Swapping side chains on a minibinder for Trichinella ENY2

The starting design is a minibinder of four helices, modelled against the largely helical transcription and mRNA export factor ENY2 from Trichinella.

Target: MSNRITDNIEKRLIETGERERLTELLRSLLRSSNWAEKVREECLKIIQRDGIDGITVETVVTEILPTARRLVPESIKRQLLEQLQQFCEEETE

Starting design: MSERERRRRAIRRLKEQAESGESFLDAIEGLPDGEEVREFFRSLAFYLAAAEEGEDSEEAEEAFLEAAAPVLLGEFVRELL

Here is the predicted structure of the unmutated complex.
Amino acid sequence: MSNRITDNIEKRLIETGERERLTELLRSLLRSSNWAEKVREECLKIIQRDGIDGITVETVVTEILPTARRLVPESIKRQLLEQLQQFCEEETE
Amino acid sequence: MSERERRRRAIRRLKEQAESGESFLDAIEGLPDGEEVREFFRSLAFYLAAAEEGEDSEEAEEAFLEAAAPVLLGEFVRELL
Repeated sequence: MSNRITDNIEKRLIETGERERLTELLRSLLRSSNWAEKVREECLKIIQRDGIDGITVETVVTEILPTARRLVPESIKRQLLEQLQQFCEEETE
Repeated sequence: MSERERRRRAIRRLKEQAESGESFLDAIEGLPDGEEVREFFRSLAFYLAAAEEGEDSEEAEEAFLEAAAPVLLGEFVRELL
């Protein structure tokens, strides 16, 4: 079941322009970090593991997306989560 | 065949699969934003290809970041809530 609070918060993020702002902030932070290169390195490891004939879109999506998520520096993740939490608190008053 | 050549072939196949799109439905079943995940994968494949060939990868990297940021933000929102 979708959480009504979750659906409401996501709508307000979009309506207020905050989702766009936070998306641009995250992109900027990732650009100034080494994130994309680290993701590339992990992709190359998976390609080497599975070989030329073993690579599929399914494998890349099911393994690489979670890996990309884990590779986000903790400081960046914390900054985004703190701003999201503050947004949630302000919108519930 | 060298390891570099094997890697380049693998990356080319990945890019071709990303462009075809049909297998994405099976791989992304259950994900909330399938089209954004598709664009994440496509931009990643192009970035890998550009970097592997030693070409100007800055545009491909930026496109990858553009596609990745909304996907990652969505994950953080869902994790918080």

The binder's first helix lies against target I47, I52 and I55, and its second touches target V57. The third covers a mostly nonpolar surface that includes target C43, V60 and L65. The fourth runs past target L26, W35 and V72, with salt bridges to nearby arginines and a lysine. All structures and binding effects here are computed, not measured. Each mutant is compared with the template, the best design so far, and every swap is in the binder.

R13H, F40Y and F64L — predicted call: no difference. Histidine trades the salt bridge to target D53 for a hydrogen bond to the backbone of target I55. Tyrosine keeps target L65 and adds W35, while the smaller leucine holds target W35 but gives up A36 and V39. Gains and losses may cancel, and the template stays.

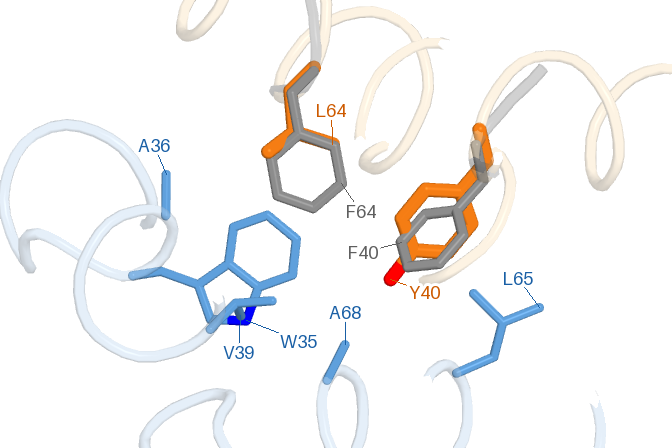
F40Y and F64L near target W35, A36, V39 and L65, with old side chains gray, new ones orange and target residues blue. Here and below, any dashes link polar atoms that lie close in one sampled model; the text goes by what most predictions agree on, which may be fewer bonds.

Judged against the template, F64E, L65F and A69V are predicted to confer greatly diminished binding. Glutamate loses the phenylalanine's packing against target W35, A36 and V39. At position 65, phenylalanine keeps target W35 but loses R27, L30 and R31, while valine at 69 adds target T23. A charge facing a nonpolar patch and a poorly fitting ring are both plausible causes, and the mutant is set aside.

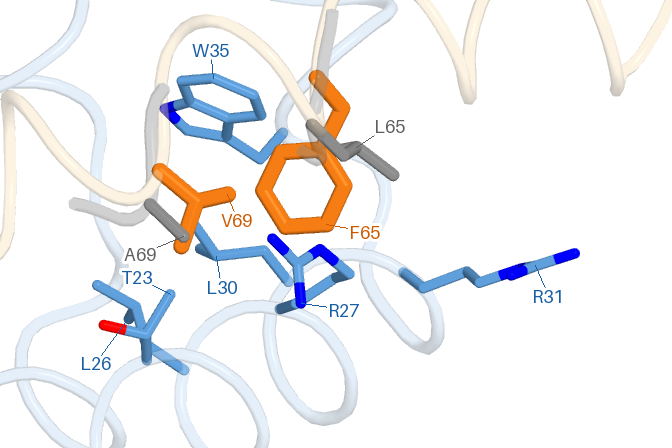
L65F and A69V beside target T23, L26, R27, L30, R31 and W35.

Following L31M and L73S, predicted binding is essentially unaltered. Methionine reaches target V61 from a loop that had no steady contact. Serine replaces leucine's packing on target R19, L22 and T23 with a hydrogen bond to T23. The new contacts may offset the lost ones; neither swap is kept.

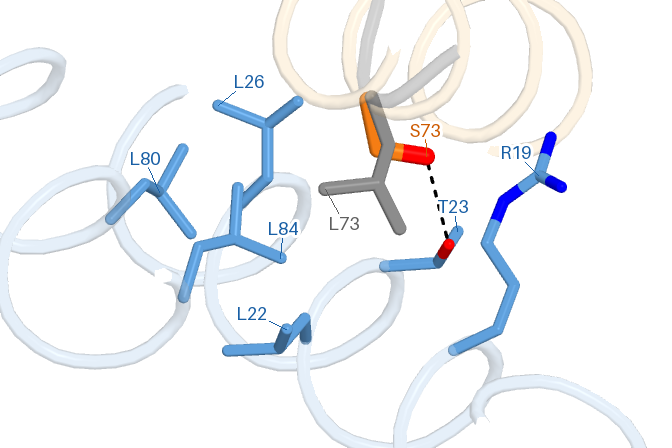
L73S near target R19, L22, T23 and L26.

E62R and E75D — predicted call: no difference. Arginine breaks the salt bridges to target R27 and R31 and puts a like charge near R31, while aspartate preserves the pairing with target R69. The reversal seems to cost little, perhaps because water weakens exposed salt bridges. The template stands.

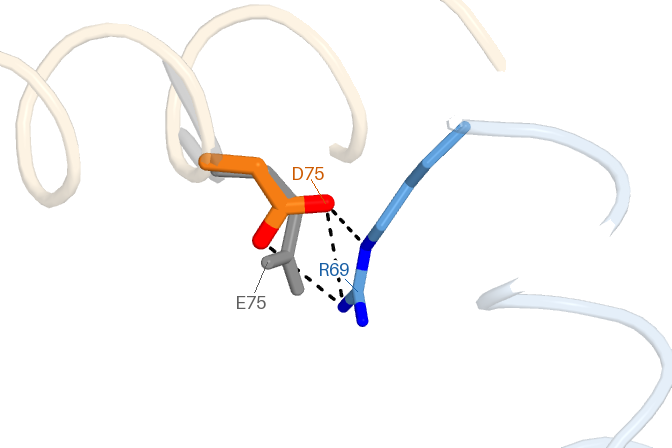
E75D beside target R69.

Against the template, E3R and F24M confer no appreciable change in modelled binding. Arginine loses the hydrogen bond to target Q48, and methionine takes over the ring's contact with target V57. A flexible nonpolar chain apparently serves there too, but neither swap is adopted.

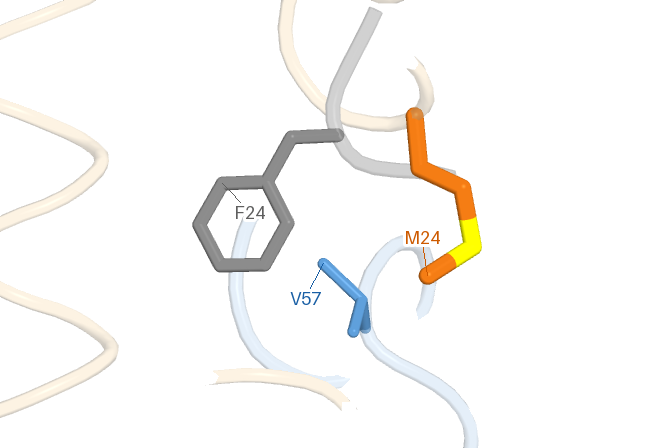
F24M beside target V57.

After F41E and E79S, computed binding is about the same. Glutamate still packs against target V57 and V60, presumably through its methylene groups, and serine gives up the salt bridge to target K77. The contacts do not explain why a charge is tolerated beside two valines. The template is retained.

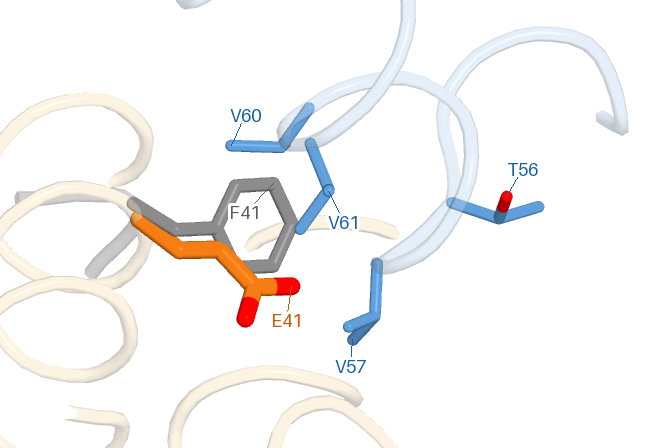
F41E near target T56, V57, V60 and V61.

L14A, L44R and V71L — predicted call: much worse. Alanine no longer reaches target I55, and arginine leaves target C43 and I64, merely grazing I55. Leucine at 71 packs more firmly on target L65. Losing the leucines at 14 and 44 probably outweighs that gain, though their shares cannot be separated. The mutant is dropped.

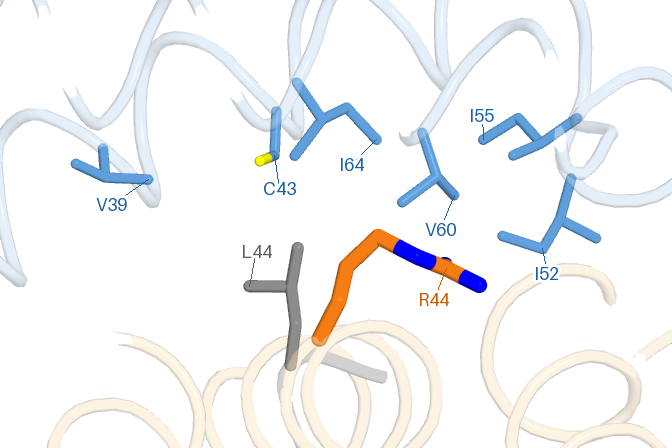
L44R with target V39, C43, I52, I55, V60 and I64.

Relative to the template, A27S, E52R and E75I are expected to leave binding much as it was. Serine loses target V57, arginine newly brushes target I47 and I52, and isoleucine gives up the salt bridge to target R69. These contacts appear to be minor, and the template stays.

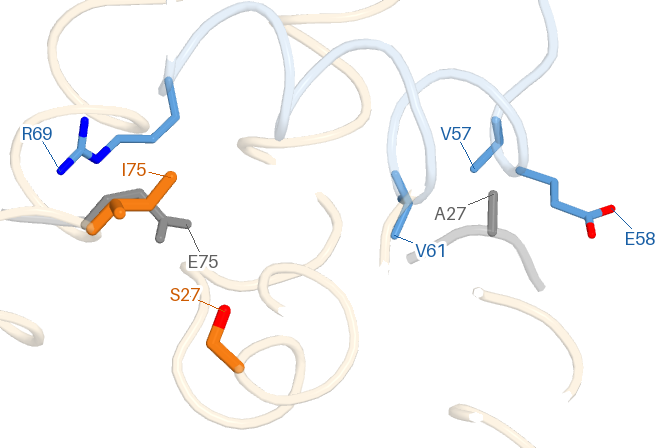
E75I and A27S with target V57, E58, V61 and R69.

Following E62Y and E66Q, predicted binding is effectively unaltered. Tyrosine lies against target R31 in place of the salt bridges, and glutamine keeps the contact with target R27. Neither acid seems essential, even beside these arginines. Neither swap is carried forward.

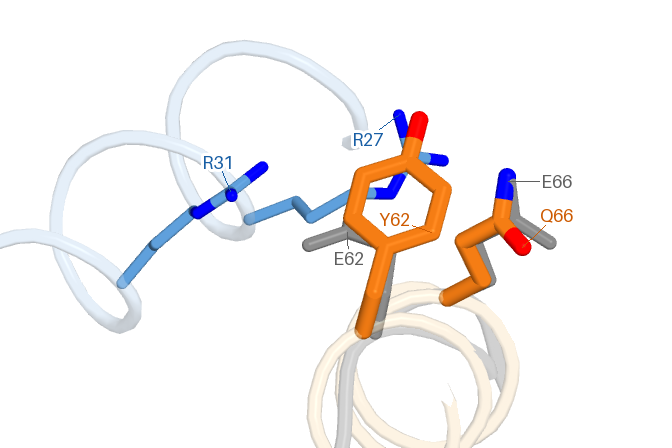
E62Y and E66Q beside target R27 and R31.

R13V and F41Y — predicted call: no difference. Valine keeps target I52 but cannot pair with target D53. Tyrosine preserves the ring's packing on target V57 and V60 and adds T56, a conservative change that leaves the template in place.

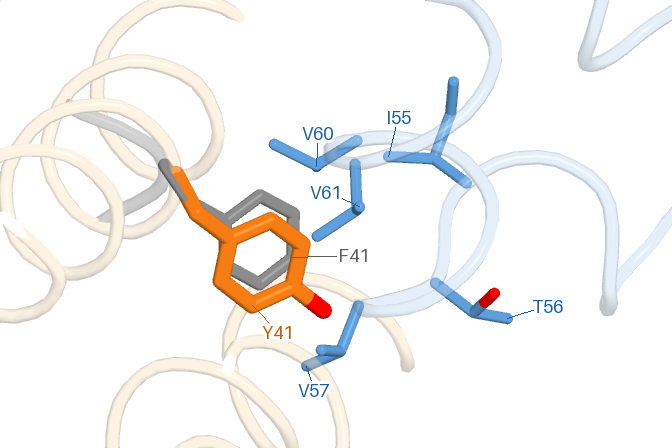
F41Y near target I55, T56, V57, V60 and V61.

Judged against the template, R13A and E79Y confer little change in computed binding. Alanine loses target D53 and only skims I52, while tyrosine turns from target K77 to R69. With histidine, valine and alanine all tolerated in their mutants, position 13 looks permissive. The template remains.

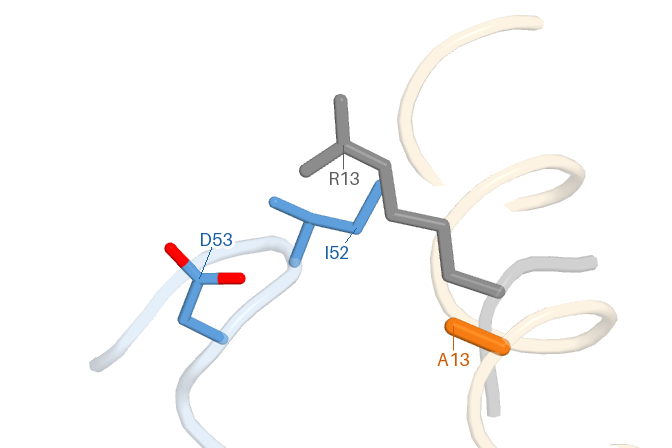
R13A near target I52 and D53.

With V37T and E61L, modelled binding is about the same. Threonine, similar to valine in shape but more polar, loses steady contact with target L65, and leucine only grazes target A36, where glutamate packed. Both contacts seem dispensable, and neither swap is kept.

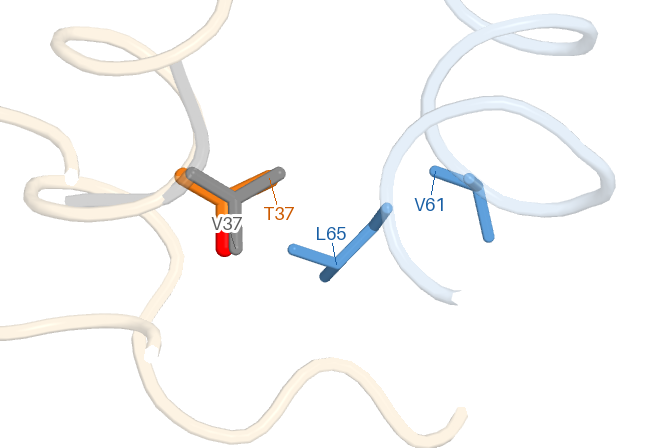
V37T near target V61 and L65.

F76W and L81Q — predicted call: better. Tryptophan keeps phenylalanine's contacts with target L26, V72 and K77 and extends to target L80 and L81. Glutamine at the binder's end retains target T6 but loses I9, and the salt bridge from binder E79 lapses. The larger ring probably fills a nonpolar pocket more completely, although it is not tested alone. This mutant becomes the template.

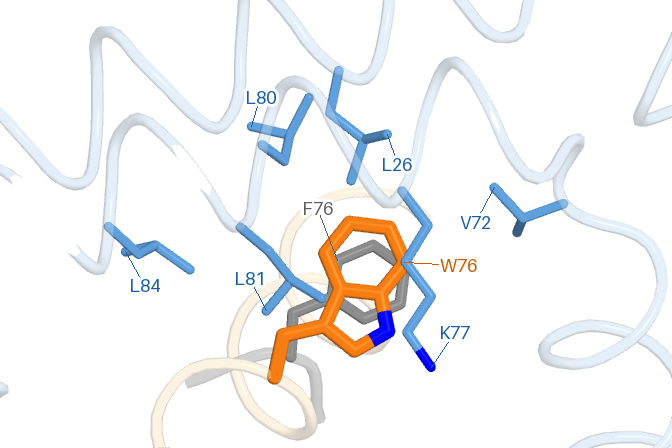
F76W among target L26, V72, K77, L80, L81 and L84.

Judged against this template, E36L and L44E are predicted to confer sharply diminished binding. Leucine at 36 loses only a glancing contact with target R19. Glutamate at 44 still touches target C43, but binder R7 and Y47 lose contacts, as they do in the L44R mutant. Charge of either sign probably sits badly in this nonpolar site, where it must shed water. The mutant is discarded.

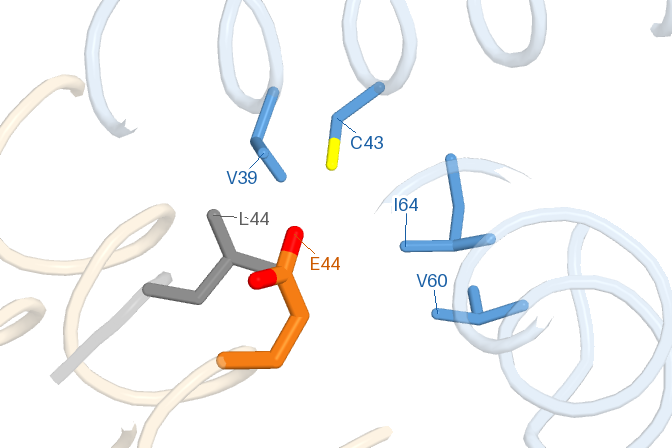
L44E with target V39, C43, V60 and I64.

Following L14E and E79F, predicted binding is greatly reduced. Glutamate loses target I55, phenylalanine finds no steady partner, and contacts shift along the first three helices. Since position 79 accepts serine and tyrosine in earlier mutants, suspicion falls on the loss of binder L14, a loss shared with the L14A mutant. The template stands.

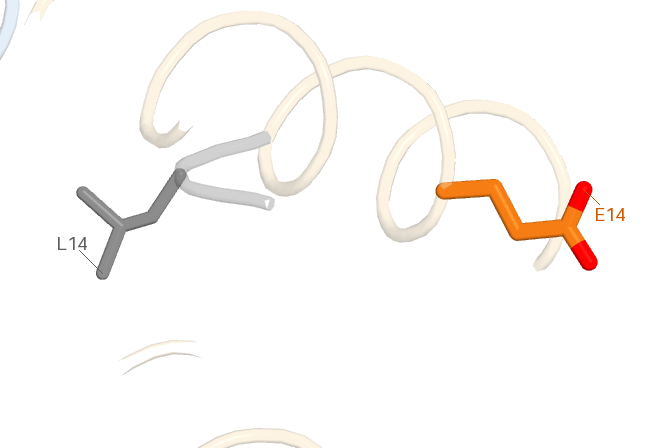
L14E, with the old binder laid onto the new pose and no target residue near enough to draw.

A51V, P70R and E75D — predicted call: better. Valine keeps the contact with target R40, and aspartate stays paired with target R69. Arginine retains target T23 and exchanges proline's backbone hydrogen bond to target R19 for a salt bridge to target E20. Removing proline may also steady the helix. E75D appears earlier in a neutral mutant, which points toward the other two swaps without isolating either. All three are kept.

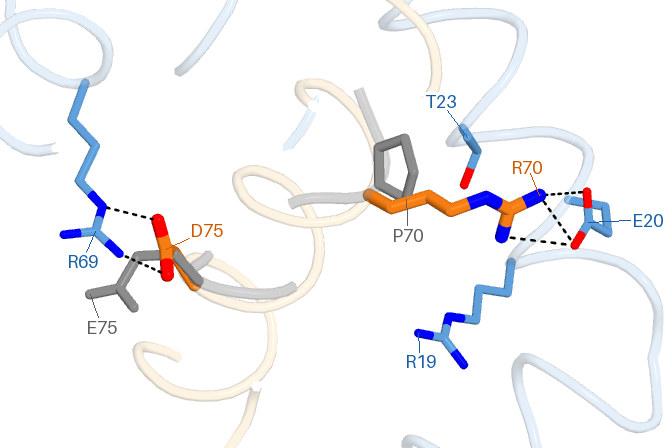
P70R and E75D with target R19, E20, T23 and R69.

This last template is the best design overall, carrying A51V, P70R, E75D, F76W and L81Q. It is predicted to bind far better than the start, with a confidently modelled interface.

Final design: MSERERRRRAIRRLKEQAESGESFLDAIEGLPDGEEVREFFRSLAFYLAAVEEGEDSEEAEEAFLEAAARVLLGDWVRELQ

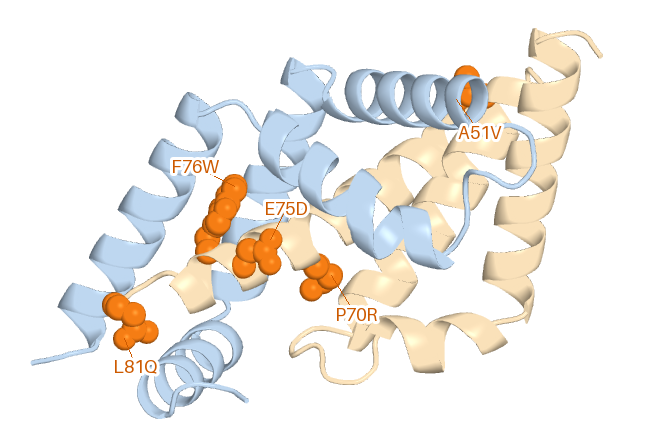
The final complex, with the target pale blue, the binder pale orange and side chains that differ from the start as orange spheres.

The predictions favor a binder that covers this target's nonpolar patches closely. They favor leucine at binder position 14, against target I55, and at 44, against target C43. On the fourth helix, they favor a bulky nonpolar residue at 64 and leucine at 65, around target W35, and tryptophan at 76, reaching from target L26 to L80 and L81. Arginine at 70, opposite target E20, is also part of the favored combination. These preferences are inferred from swaps made in groups.

The salt bridges from binder positions 13, 62, 75 and 79 appear replaceable, and position 41 accepts even glutamate. The changes to avoid are those shared with large predicted losses: shrinking or charging position 14, putting either charge at 44, and combining an acid at 64 with bulkier residues at 65 and 69.